# Mutating a minibinder against a phage GroES

The starting design is a 68-residue minibinder modelled against the co-chaperonin GroES of an uncultured Caudovirales phage, possibly just one domain of it.

Target: MTLQALQDCLIVRPSLEKHDLFVMLRQKQTGDGIVVSAGSGAEDIKVGDRVLFGDSIGQDLKWQGEDLLVMREAHILGVFSE

Starting design: SSTTLTLRLSSKPTVKEVQVSKDKIHLIIESKDFFYVIQYPKNIRVRIRLKKLPKYYILKVKFSRKNS

Structure prediction before any mutation:
Amino acid sequence: MTLQALQDCLIVRPSLEKHDLFVMLRQKQTGDGIVVSAGSGAEDIKVGDRVLFGDSIGQDLKWQGEDLLVMREAHILGVFSE
Amino acid sequence: SSTTLTLRLSSKPTVKEVQVSKDKIHLIIESKDFFYVIQYPKNIRVRIRLKKLPKYYILKVKFSRKNS
């Protein structure tokens, strides 16, 4: 059973992984995570993207033992890419 | 390999590189409502591109290993 975001919403798995080439210093905490579901209204962010978002952004959602976040695409501050 | 951070900013950012120890450099990114510090070792090259669009700025920061 899959969880599907609607509209311009994203479902994000907060990342525990560190970045390979650099470290984000979290003096004013920001979150990063992997998009696991993207609504059809999300134009720029897709499943699999690693995204940067502000502290306390997103609503908590427990799904199949995971702590996930629901947020809108507009909450995304940045995107990491290879 | 390389990694690019793409930021969407409401105002023009300033970007500074500050060496904080023998092997650690801080990239400091600041704008009106945005302030981040990214730490990287000296063997990482950083390239920065800034684009102004009608409603916002796009800042791309590419991290890559030197000599690869």

The binder's first strand pairs with a target strand, with backbone hydrogen bonds from binder T4, T6 and R8 to target S81, V79 and L77. In its fourth strand, V37 and Q39 bond likewise to L25 and V23 in a target loop. Binder L5, Y36, I38, I44 and F63 supply hydrophobic contacts, and binder R65 forms a salt bridge with target D20.

Every structure and effect on binding here is a computational prediction, not a measurement. Each candidate is compared with the parent sequence, the best design so far. Mutations always refer to the binder.

## S1Y, I38Y and I44L

Problem: How do S1Y, I38Y and I44L rate as modifications to predicted binding?

Solution: Neutral, most likely, so the parent sequence stays. The binder shifts position, and the larger Y38 meets target F80 instead of F22 and M24. L44 loses target L21, and Y1 makes no lasting contact. Binder V37 loses its hydrogen bond, but new contacts from binder F34 and F35 to target T30 may compensate.

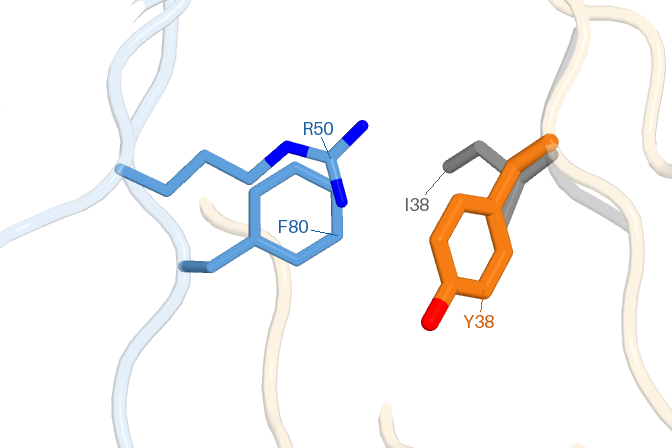
I38Y near target R50 and F80, with the old binder laid onto the new pose; the old side chain is gray, the new one orange and target residues blue. Here and below, any dashes link polar atoms that lie close in one sampled model; the description keeps to bonds found in a majority of the models.

## L5N

Problem: What consequence does L5N have for modelled binding?

Solution: It becomes far weaker, and the mutation is dropped. L5 rests against target G78 and F80, whereas the variant cannot be placed reliably. A polar amide probably suits this hydrophobic patch poorly.

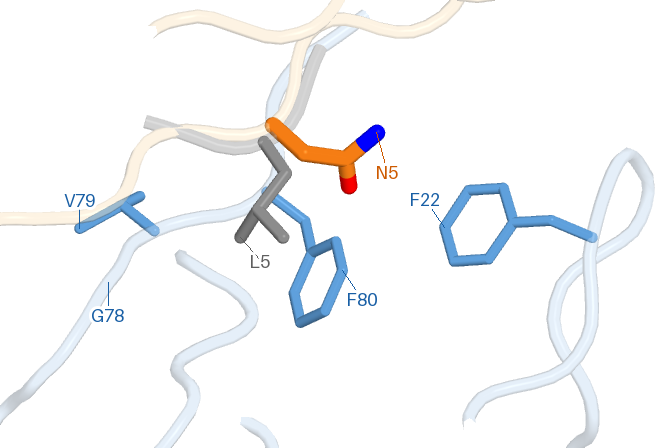
L5N laid onto the earlier pose, near target F22, G78, V79 and F80.

## S2L, H26R and R65K

Problem: Is the S2L, H26R, R65K variant worth pursuing?

Solution: Not for predicted binding, which is about unchanged. Position 2 remains peripheral, R26 loses target L25, and K65 loses both target L21 and the D20 salt bridge. Binder F34 gains target T30 and L52, perhaps offsetting this. The salt bridge appears dispensable here.

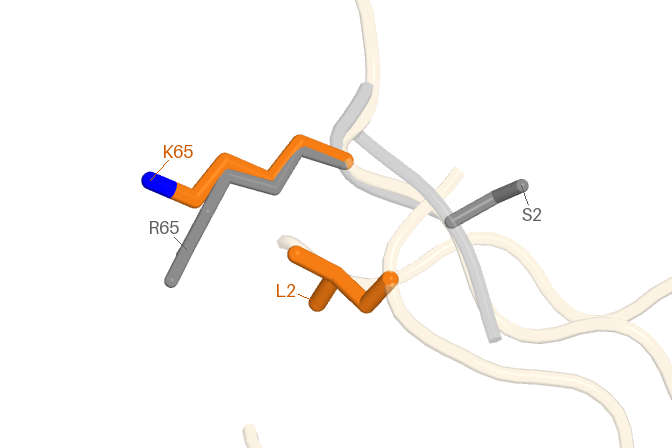
S2L and R65K, with the old binder laid onto the new pose and no target residue close enough to draw.

## Y36F

Problem: Would the binder be expected to bind better or worse after Y36F?

Solution: Better, and this candidate becomes the parent sequence. In the fourth strand, Y36 touches target T30 and L77; F36 keeps L77 and exchanges T30 for L52. Binder F34 also reaches target L77. Removing the hydroxyl plausibly lets the ring settle between the leucines without burying a polar group.

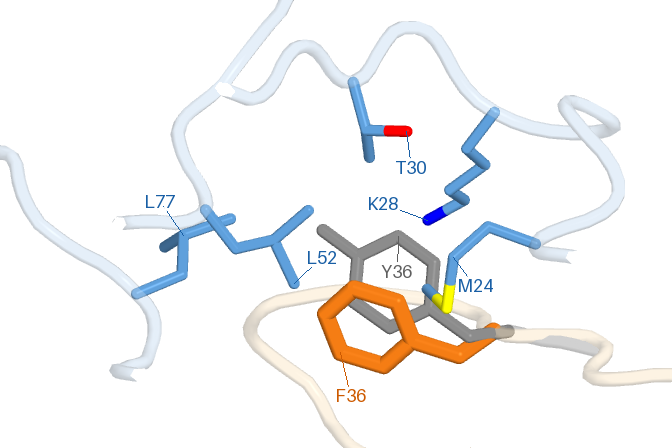
Y36F with target M24, K28, T30, L52 and L77.

## F35M, I38H and I44K

Problem: Would F35M, I38H and I44K improve predicted binding?

Solution: Probably not; it looks far worse, and they are discarded. F35 lies against target Q27 and K28, while M35 only grazes the loop. H38 trades target F22 and M24 for L21, which K44 no longer holds. The binder moves and loses its V37 hydrogen bond. Polar side chains facing a hydrophobic loop may be responsible, though no mutation is isolated.

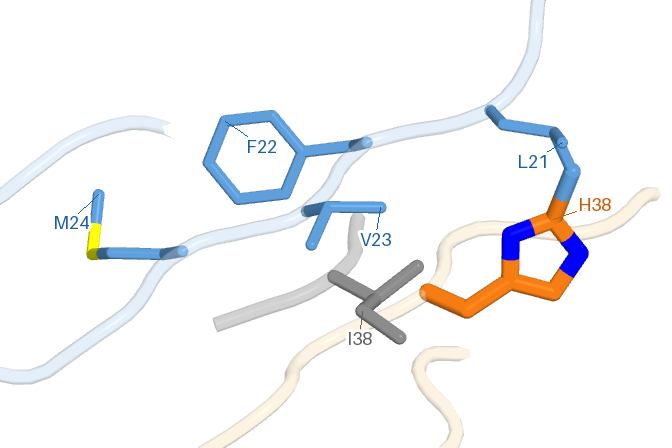
I38H with target L21, F22, V23 and M24.

## L5D, V37P and F63Y

Problem: How do L5D, V37P and F63Y rate for predicted binding?

Solution: Very harmful, most likely, so none is kept. No dependable complex emerges, and each mutation is suspect. D5 brings charge toward target F80, P37 lacks the backbone NH used in pairing with target L25, and Y63 adds a hydroxyl near target L21 and F22.

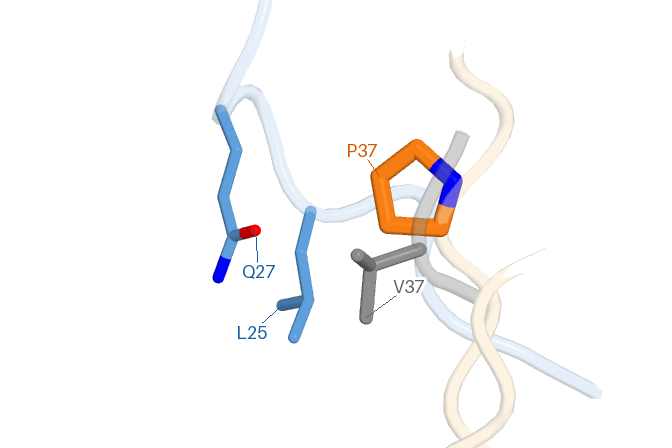
V37P laid onto the earlier pose, near target L25 and Q27.

## E30K

Problem: What does E30K do to computed binding?

Solution: Essentially nothing, and the parent sequence stands. Neither side chain at this third-strand position engages the target, which probably explains why charge reversal is tolerated.

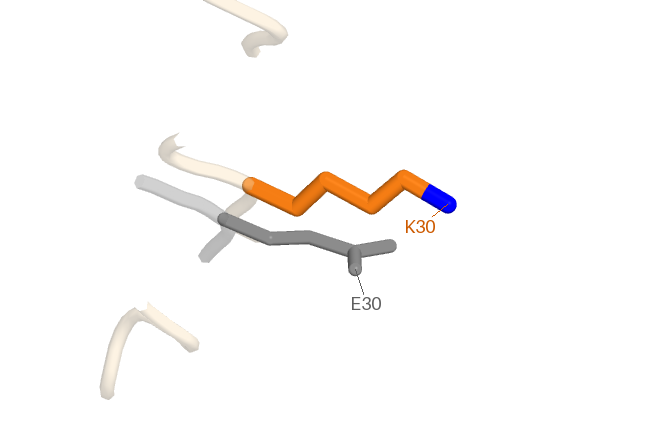
E30K, with no target residue close enough to draw.

## S21G, F34N and P41S

Problem: Is the S21G, F34N, P41S variant worth pursuing?

Solution: Yes, it is predicted to bind better and becomes the parent sequence, retaining F36. Loop position 21 stays off the interface, N34 only brushes target L77 where F34 leaned on it, and S41 gives up proline's faint contact with target L21. Binder V37 gains target R26. These contacts hardly explain the improvement, and no single mutation can take credit.

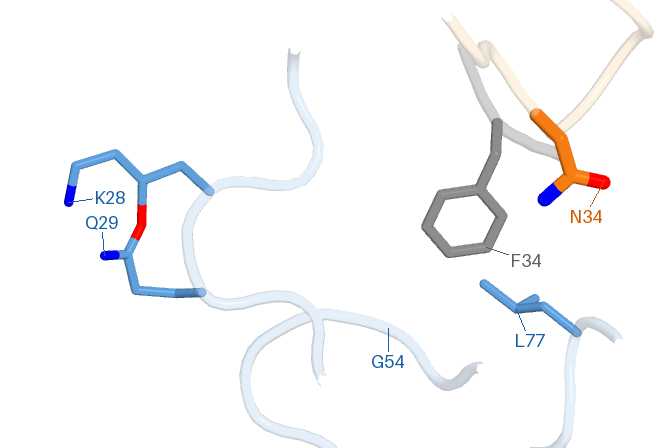
F34N with target K28, Q29, G54 and L77.

## L53K

Problem: Should the binder bind better or worse after L53K?

Solution: Worse, according to the prediction, so L53 stays. Neither side chain at this fifth-strand position holds the target, yet the first strand's contacts rearrange and binder R8 loses its hydrogen bond to target L77. Any effect seems indirect.

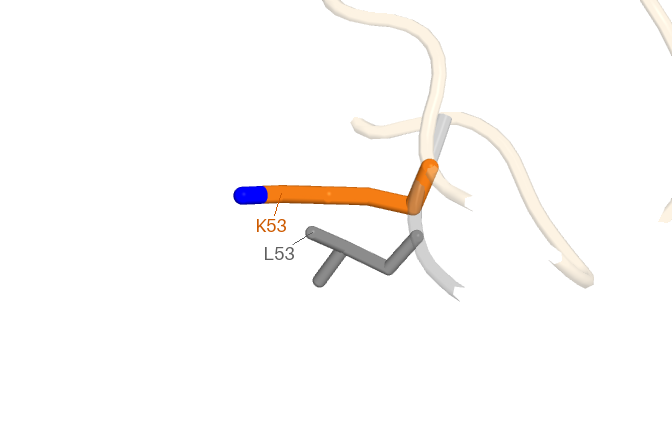
L53K, with no target residue close enough to draw.

## K32E, R47E and I48T

Problem: Would K32E, R47E and I48T make the binder better?

Solution: Probably not; modelled binding looks unchanged, and they are set aside. Binder L5 picks up target G78, but the mutated loop and strand positions stay off the interface, where charge and polarity seem to matter little.

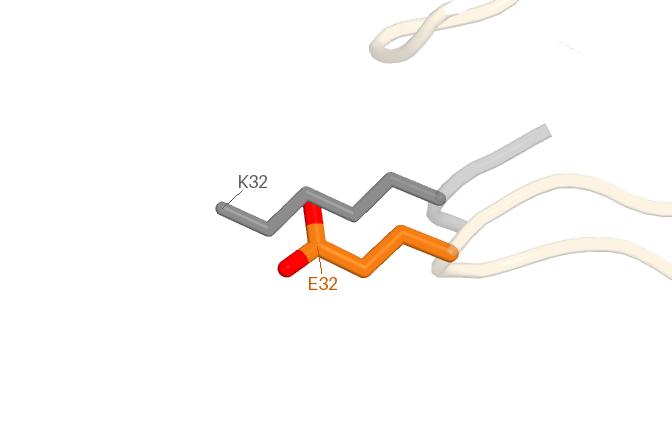
K32E, with no target residue close enough to draw.

## T4I, F63L and R65L

Problem: How do T4I, F63L and R65L rate for predicted binding?

Solution: Very harmful, most likely, and all are dropped. I4 keeps the backbone bond to target S81. In the sixth strand, L63 retains target L21 but loses F22, and L65 loses target D20 and L21. The binder repositions, breaking its R8 hydrogen bond. Since the R65K candidate tolerates losing the salt bridge, reduced cover of target F22 may matter, but the causes are not separated.

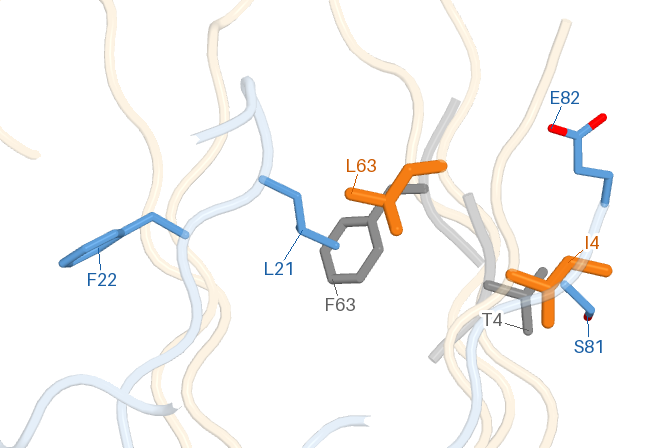
T4I and F63L with target L21, F22, S81 and E82.

## F35Q, K51R and L53K

Problem: What consequence do F35Q, K51R and L53K have for modelled binding?

Solution: Little or none, so the parent sequence remains. Q35 and binder V37 both let go of target R26, while positions 51 and 53 stay clear of the target. The penalty of L53K alone does not appear, for reasons the contacts leave unclear.

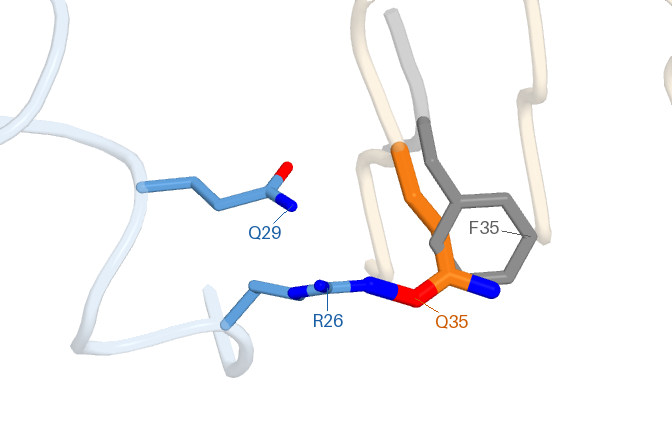
F35Q with target R26 and Q29.

## S64T

Problem: Is the S64T variant worth pursuing?

Solution: Not for predicted binding, which stays similar. Serine and threonine both merely skim target L21, so the extra methyl seems to add nothing. Binder T3 loses target E82 without evident cost.

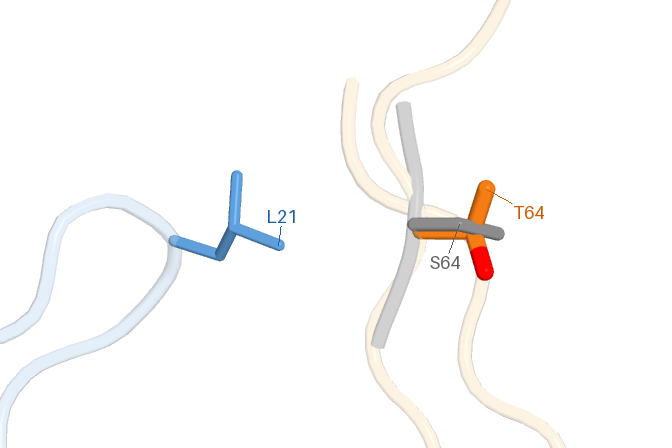
S64T beside target L21.

## R8E

Problem: Would binding be expected to get better or worse after R8E?

Solution: Worse, apparently, so R8 is retained. The backbone bond to target L77 survives, though binder T3 loses target E82. Target D44 and E73 lie nearby and may repel glutamate, an inference from charge rather than from a lost salt bridge.

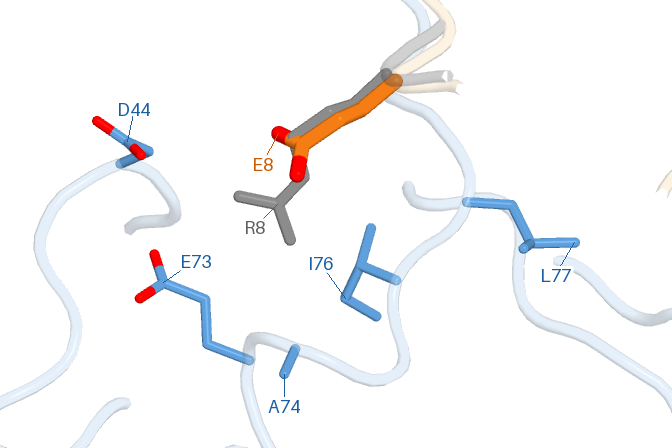
R8E with target D44, E73, A74, I76 and L77.

## I38K

Problem: Would I38K improve predicted binding?

Solution: Probably not; it looks far worse and is rejected. I38 sits against target F22 and M24, whereas K38 meets L21 and F22 in a displaced complex, and binder H26 loses target L25. This hydrophobic site probably disfavors charge, consistent with the tyrosine-containing candidate holding level while the histidine-containing one falls.

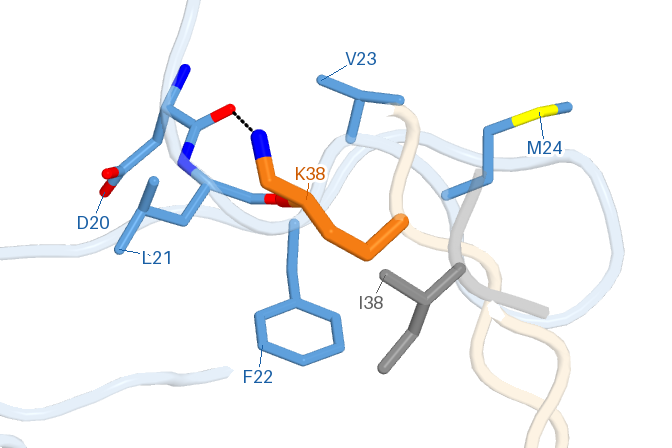
I38K with target D20, L21, F22, V23 and M24.

## T6I

Problem: How does T6I rate for predicted binding?

Solution: Harmful, most likely, so T6 stays. Both residues make the backbone bond to target V79, and the contacts do not explain the decline.

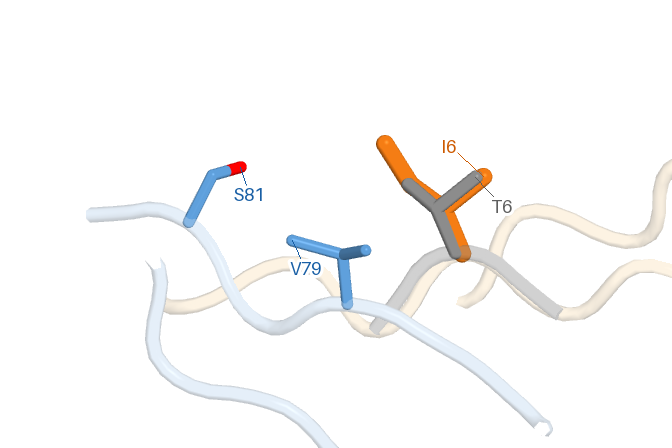
T6I with target V79 and S81.

## The final design and what the target wants

The best design carries S21G, F34N, Y36F and P41S. It is predicted to bind far better than the start, with a confidently modelled interface.

Final design: SSTTLTLRLSSKPTVKEVQVGKDKIHLIIESKDNFFVIQYSKNIRVRIRLKKLPKYYILKVKFSRKNS

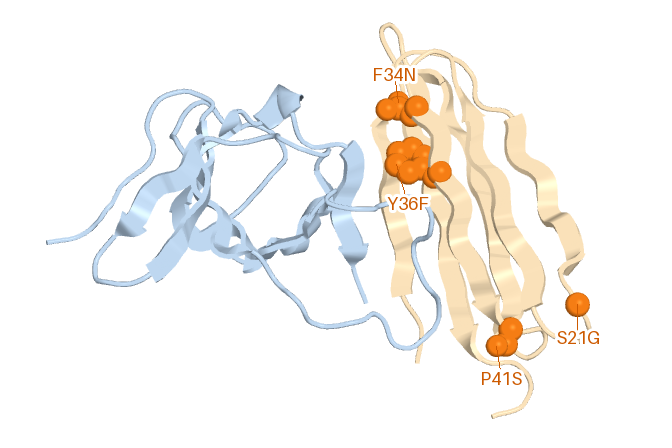
The final complex, with the target pale blue, the binder pale orange and side chains that differ from the start as orange spheres.

The predictions favor backbone pairing on both sides: binder positions 4, 6 and 8 with the target strand from L77 to S81, and positions 37 and 39 with target L25 and V23. Side chains still matter here, with threonine preferred over isoleucine at 6 and arginine over glutamate at 8.

They also favor hydrophobic cover: binder L5 against target M24 and F80, I38 against target F22 and M24, and F36, rather than tyrosine, against target L52 and L77. Binder F63 over target L21 and F22 looks worth keeping, although it changes only alongside other mutations. The R65 salt bridge seems optional, and binder positions 30, 32, 47 and 48 appear tolerant.

The modelled results argue against polar residues at binder position 5, lysine at 38 and, less certainly, histidine at 38, proline at 37 or lysine at 53.